# Side-chain preferences at a minibinder's interface with ribonuclease VapC

The starting design is a 91-residue minibinder that sets a β-sheet and its first helix against helices and loops of ribonuclease VapC from Actinomycetes.

Target sequence: MIGLDTNVLLRYVVRDDRAQAAAADAVMDSLTTDAPGFVTHVVLAELAWTLARTYRMDRNTRIKILQSLVETESLEFEDGESVVRALALAEEGADFADALIAASGELFGIPEFVTFDRAASRHLGWRLLEPAPA

Starting binder sequence: MSEELMEELTRLAAEVAEEEAGDEEAARAIRNGDFQLAVVINLLYVLVYNPDGSTVVVEIEVLRSGDRNIIISFFDEDGNEVREVRAFRRR

Computed backbone of the complex, before any changes:
């Protein structure tokens, strides 16, 4: 079992560095269900953010990429149930990293989240905070 | 996915943008290297970002048979999908 860093997955997916993409391919091709790559929630959230902010990839393509990674039998995830739940929330309009935070909170019975982000409040039902008066 | 296959599928993306969608500008952009590439396993995405903020995405799935399922999606400057064209190509 080998842990995969965000940059390895990024080079594998985006392929914007030929030498690093080739090295990532070699790692990915070596993985099996008996010797999988391990992917944490932090890596997935960072990947999703980077595809959106650095690569300006459209939302639908980002979700499809993440779904394809989750469906890859040679990859294991920190908590697959949370990732699947986060993808379902993302399909409904939530930001994937926020959705993953929400799904993780469900595991611990967290009754509410707070945010300054109107979109997170709208899509996830988090309580919207107001900035302190200046 | 091998470098050779990625190059082949990128050429196919330009071809189908023109032949199936009638989008000569997207086809020209792809042939000129003005695109973002993304690959996961048997899926290849070619993303063309237009100056007006719109986007064209060519998704090519390489099936187990070697055949190609193709979806060409068009997004306006607000990110809304406004058009979709589907195609199929034999290996």
């Amino acid at each position: 079992m080998i842990g995969l860093d965000t940059n390895v997955l990024l080079r594998y997916v985006v392929r914007d560095d030929r030498a690093q993409a080739a090295a990532a391919d070699a790692v990915m091709d070596s993985l099996t269900t008996d010797a999988p790559g391990f992917v944490t929630h932090v890596v997935l959230a960072e990947l999703a953010w980077t595809l959106a902010r650095t690569y300006r990839m459209d939302r639908n393509t980002r979700i499809k990429i993440l779904q394809s990674l989750v469906e890859t039998e040679s990859l294991e995830f920190e908590d697959g149930e949370s990732v699947v739940r986060a993808l379902a929330l993302a399909e409904e309009g939530a930001d994937f990293a926020d959705a993953l935070i929400a799904a993780s909170g469900e595991l611990f019975g967290i009754p509410e989240f707070v945010t300054f982000d109107r979109a997170a409040s709208r899509h996830l039902g988090w309580r919207l905070l107001e900035p302190a008066p200046a | 996915m091998s470098e050779e296959l990625m190059e082949e599928l990128t050429r196919l993306a330009a071809e189908v943008a023109e032949e199936e969608a009638g989008d000569e500008e997207a086809a020209r952009a792809i042939r000129n290297g003005d695109f973002q590439l993304a690959v996961v396993i048997n899926l290849l995405y070619v993303l063309v970002y237009n100056p007006d903020g719109s986007t064209v995405v060519v998704e090519i799935e390489v099936l187990r048979s070697g055949d190609r399922n193709i979806i060409i999606s068009f997004f306006d400057e607000d990110g809304n999908e406004v058009r979709e064209v589907r195609a199929f190509r034999r290996r």

On the binder's first strand, Val39 forms a backbone hydrogen bond with target Val13, while Val40 rests against target Val13, Ile65, Ser68 and Leu69. The other strands cover the target from Tyr55 to Ile65, and the first helix reaches target Arg15 and Arg18. All structures and effects described here are computed predictions, untested by experiment. Each step makes one substitution in the current lead, initially the starting design.

## The sheet and the first helix

The first step, F75H, replaces a fourth-strand phenylalanine that lies against target Asp58. The expectation is that binding stays about the same, and the substitution is not kept. The histidine hydrogen-bonds to target Asn60 while several contacts shift elsewhere, so gains and losses may cancel.

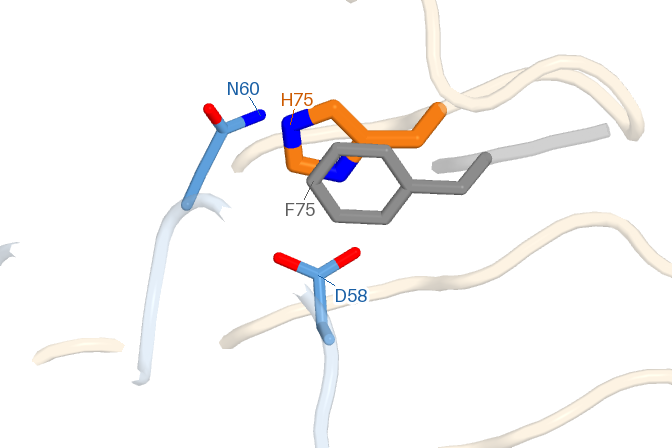
F75H beside target Asp58 and Asn60, with the old side chain gray, the new one orange and target residues blue. The close-ups each come from a single predicted structure, whose polar contacts are dashed; a bond that most other predictions lack is treated as absent in the text.

Q36Y puts an aromatic ring on the first strand, where binder Gln36 leans on target Tyr55. As long as it is included, the binder is predicted to underperform the current lead. No reliable bound arrangement emerges, though the ring may be too bulky for this site.

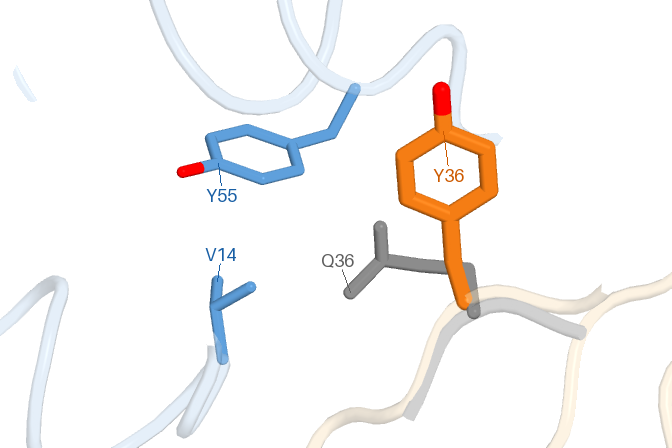
Q36Y with target Val14 and Tyr55.

On the second strand, L47K exchanges a leucine touching target Met57 and Thr61 for lysine. The predicted direction for binding is steeply downward. The variant cannot be placed with confidence, plausibly because a charged group is costly to bury beside the target's methionine.

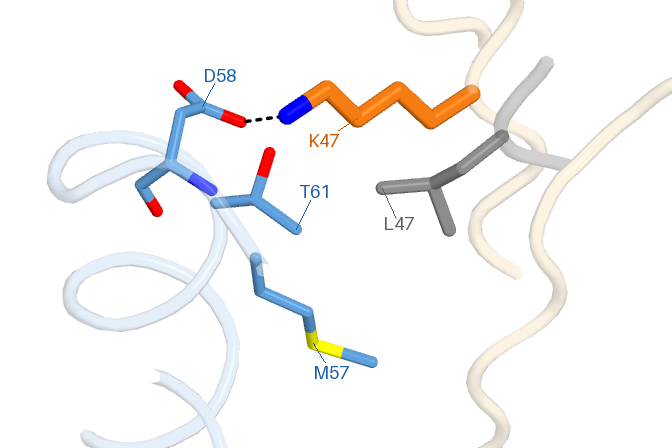
L47K near target Met57, Asp58 and Thr61.

M6R alters the first helix, where binder Met6 lies along target Arg15. Were the binder to take it on, the expected result would be a loss of binding. Its new contacts are uncertain. Repulsion between arginines is conceivable, but nothing establishes it as the cause.

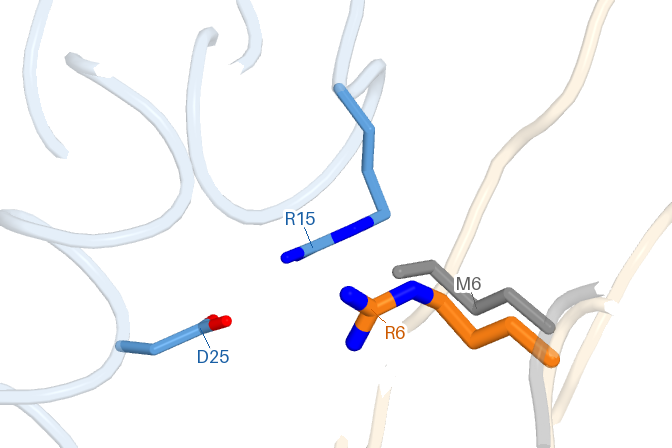
M6R with target Arg15 and Asp25.

Q36T swaps the glutamine against target Tyr55 for a short, branched residue. This variant is dropped, as it is modelled to bind less well. It has no dependable pose, and one possibility is that threonine lacks glutamine's reach.

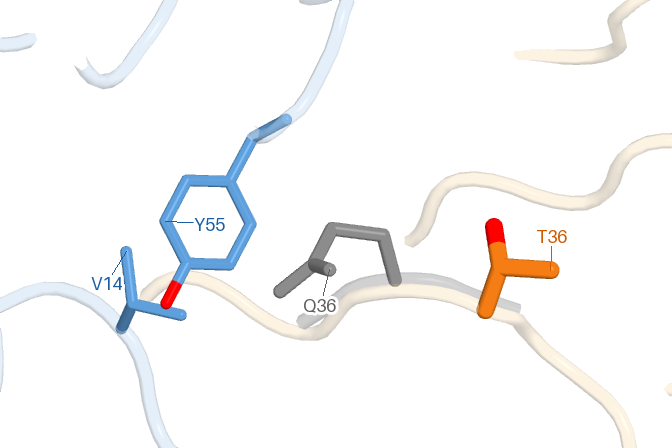
Q36T beside target Val14 and Tyr55.

E3K reverses the charge of binder Glu3, a first-helix residue that forms a salt bridge with target Arg18. Carrying it, the design is predicted to be a weaker binder than the current lead. Its placement is unresolved, but an attraction has presumably become a repulsion.

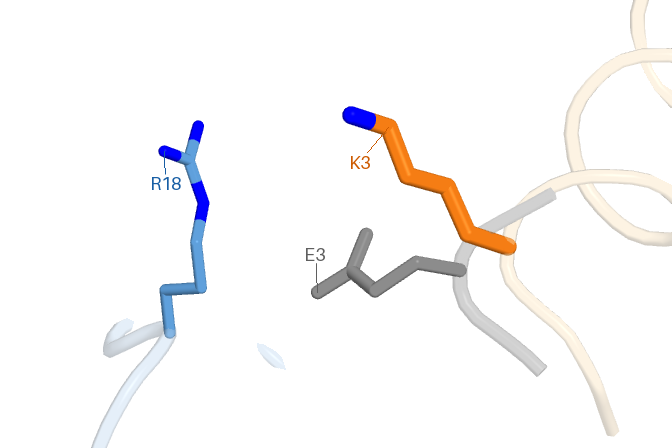
E3K and target Arg18.

M6Q replaces the methionine on target Arg15 with a polar side chain of similar length. The prediction is that binding hardly changes, so methionine stays. Glutamine still lies against target Arg15 and adds a hydrogen bond to it, and binder Glu3 gains packing with target Arg18. An exposed hydrogen bond competes with water, which may explain the lack of benefit.

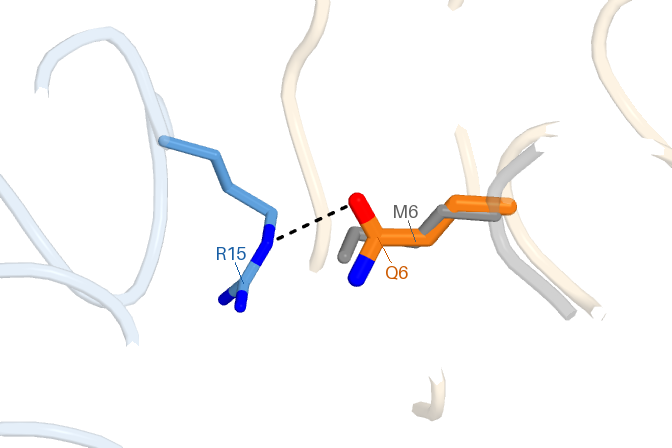
M6Q next to target Arg15.

## Strands facing the target's Thr61–Ile65 helix

V57N introduces an amide on the third strand, where valine only grazes target Asp58 and Thr61. With it in place, the binder is expected to fall far short of the current lead. No convincing complex results, and such light contacts do not explain the loss. Valine favors β-strands much more than asparagine does, so it may support the binder's fold.

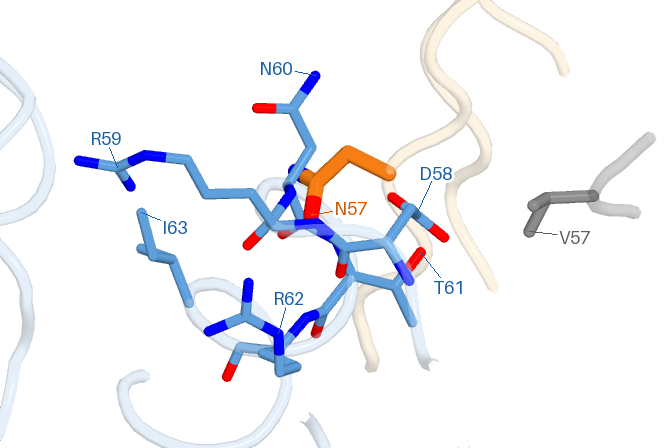
The V57N variant laid onto the earlier design's pose, with target residues Asp58 through Ile63.

Y45Q removes a second-strand ring that covers target Thr61, Lys64 and Ile65. Computed binding moves sharply downward. The new contacts cannot be assigned, but glutamine probably offers too little nonpolar surface to this face of the target helix.

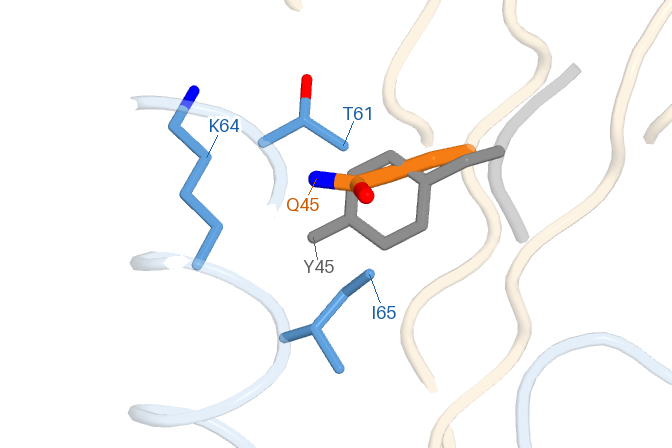
Y45Q with target Thr61, Lys64 and Ile65.

E59Y substitutes tyrosine for the third-strand glutamate that pairs with target Lys64. Were it adopted, the predicted result would be weaker binding. The bound geometry is uncertain, although a neutral ring cannot keep the salt bridge, which likely accounts for the cost.

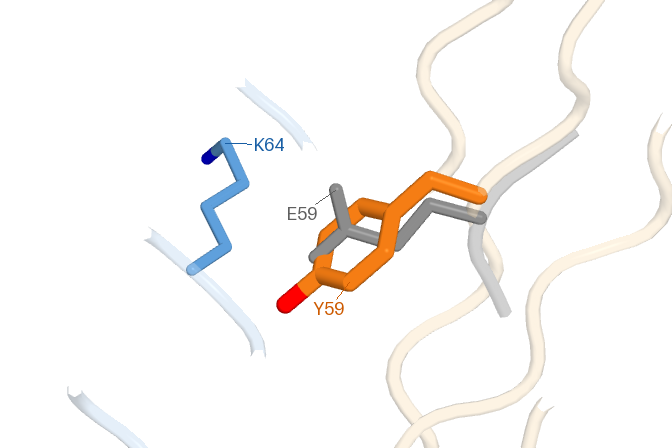
E59Y beside target Lys64.

## The first helix and first strand

R11E reverses a charge on the first helix, at an arginine with no persistent target contact. This variant brings no appreciable predicted gain or loss and is set aside. The glutamate is likewise without a partner, suggesting a tolerant position, although binder Gln36 picks up a hydrogen bond to the backbone of target Tyr55.

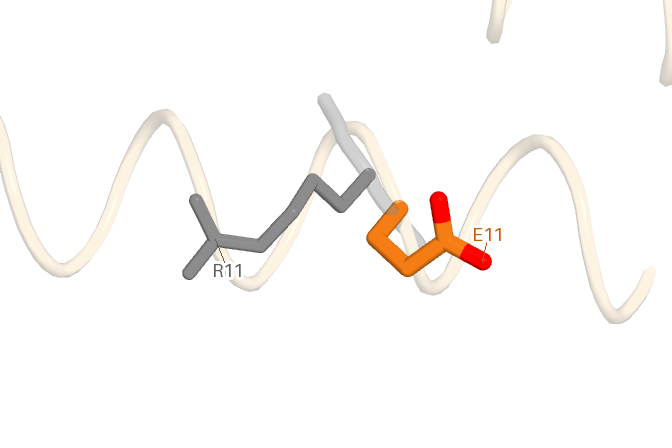
R11E, with no target residue near enough to draw.

Q36E turns the amide against target Tyr55 into a carboxylate of nearly the same shape. Carrying it, the binder is modelled as far weaker than the current lead. No trustworthy pose is found. Together with the tyrosine and threonine variants, this suggests a site sensitive to shape and still more to negative charge.

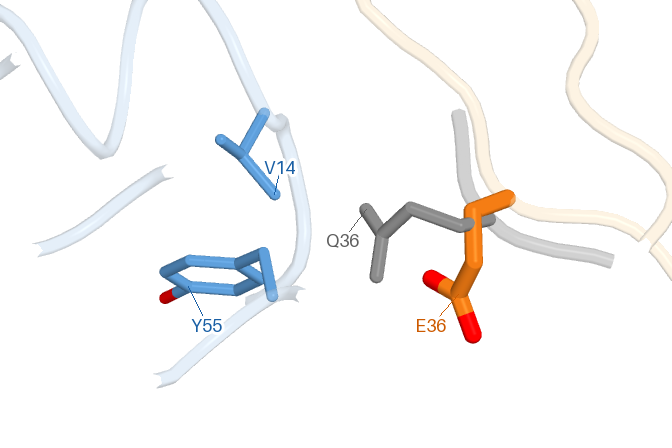
Q36E near target Val14 and Tyr55.

E3H places histidine where glutamate bridges to target Arg18. The expectation is that this weakens binding. The complex is poorly defined, but since lysine and a largely neutral histidine both fare worse, the missing negative charge is the simplest explanation.

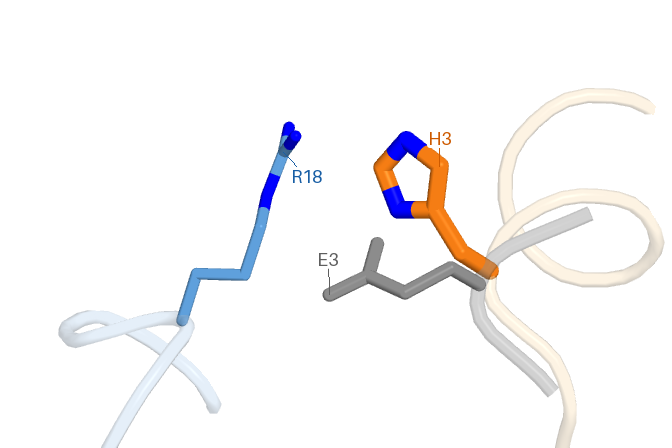
E3H with target Arg18.

## The first two strands

Y45F removes only the hydroxyl from the tyrosine lying on target Thr61, Lys64 and Ile65. As long as it is included, the binder is predicted to outbind the current lead by a wide margin, and it is carried forward. Phenylalanine touches the same residues, so the contacts alone do not explain the gain. It may preserve the packing that glutamine cannot supply while avoiding a partly buried polar group.

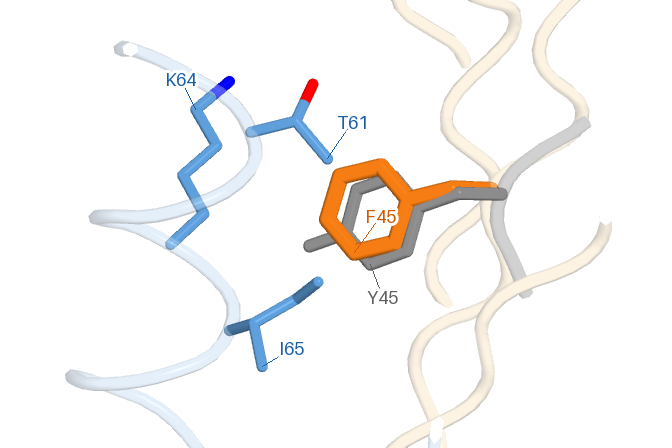
Y45F against target Thr61, Lys64 and Ile65.

Farther along the second strand, Y49F removes a hydroxyl that hydrogen-bonds to the backbone of target Tyr55. Predicted binding moves upward, and the substitution joins Y45F in the current lead. The ring rests against target Arg56. Perhaps the hydrogen bond does not repay the cost of stripping water from its partners.

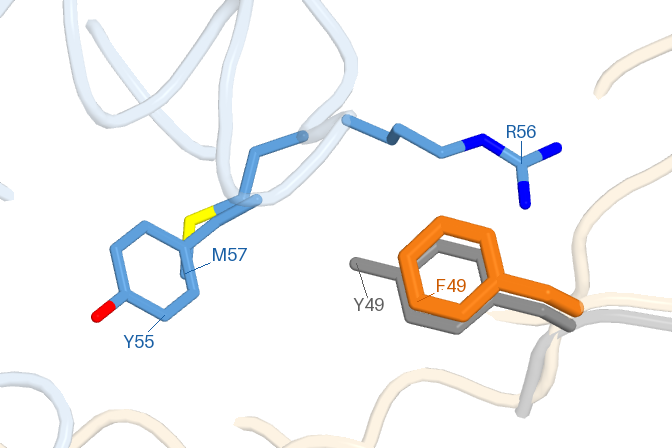
Y49F with target Tyr55, Arg56 and Met57.

A38L enlarges a first-strand alanine that just brushes target Val13, Val14, Met57 and Ile65. Were the binder to accept it, the modelled result would be a large loss of binding. The variant finds no clear seat on the target. Although the surroundings are hydrophobic, there is probably room for little more than a methyl group.

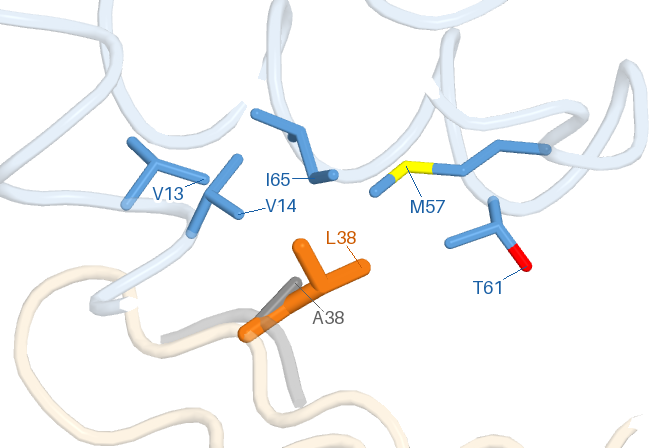
A38L among target Val13, Val14, Met57, Thr61 and Ile65.

L47T shortens the second-strand leucine, which in the current lead touches target Met57. This variant shows neither gain nor loss of note in predicted binding, and leucine remains. Threonine makes no lasting contact, and binder Val40 loses touch with target Val13. The earlier lysine penalty may therefore reflect charge more than lost packing, though the two backgrounds differ.

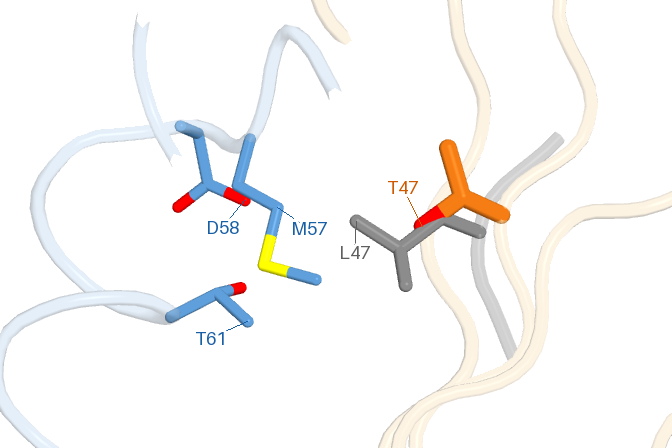
L47T beside target Met57, Asp58 and Thr61.

## The connecting loop and the first helix

I41G removes a side chain from the loop after the first strand. This isoleucine contacts target Tyr12 in the starting design but lies against target Thr72 in the current lead. Carrying glycine, the design is predicted to be a stronger binder, and it becomes the current lead. Glycine only skims target Ser68, and binder Val40 loses its contact with target Val13, so added packing does not explain the gain. A more adaptable backbone may relieve strain in the loop.

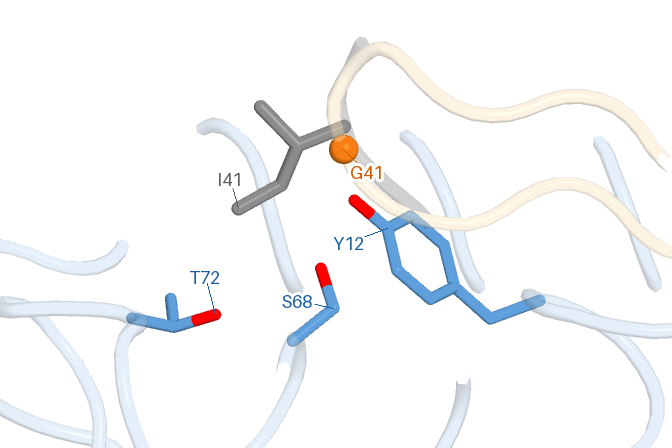
I41G with target Tyr12, Ser68 and Thr72.

M6R is now made alongside Y45F, Y49F and I41G, again replacing the methionine on target Arg15. The prediction is that it leaves binding about the same, and it is not retained. The new arginine lies against target Arg15 despite their neighboring positive charges. Its earlier cost thus seems to depend on context, and the altered sheet interface may better tolerate a disturbance at the helix.

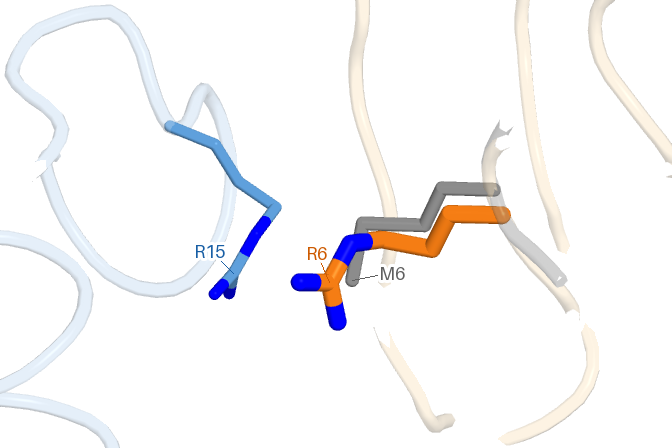
M6R next to target Arg15.

## What VapC asks of a binder

The best design combines I41G, Y45F and Y49F. It has a confidently modelled interface and is predicted to bind far better than the starting design.

Final binder sequence: MSEELMEELTRLAAEVAEEEAGDEEAARAIRNGDFQLAVVGNLLFVLVFNPDGSTVVVEIEVLRSGDRNIIISFFDEDGNEVREVRAFRRR

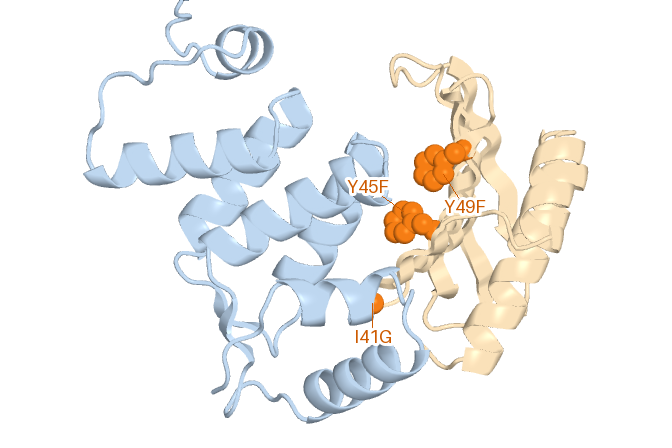
The final complex, with the target pale blue, the binder pale orange and side chains that differ from the start as orange spheres.

The predictions favor a largely nonpolar sheet face. Binder Val39 pairs its backbone with target Val13, and binder Val40 meets target Ile65, Ser68 and Leu69. Phenylalanine is preferred to tyrosine at binder position 49, against target Arg56, and especially at position 45, over target Thr61 and Lys64. Glycine suits the binder's loop at position 41.

Around this core, the models favor neutral Gln36 against target Tyr55 and acidic Glu59 opposite target Lys64. Glutamate is also preferred at binder position 3 in the starting design, although its salt bridge is not among the final contacts. Other binder sites are more permissive, with position 6 accepting glutamine, 11 glutamate, 47 threonine and 75 histidine.

The binder changes most to be avoided, judging by predicted losses, are bulk at Ala38, negative charge at position 36, positive charge at 47, and a polar amide in place of Val57 or the ring at 45. Binder Ala38 and Val57 suggest that a residue can make very little contact with the target and still be hard to replace.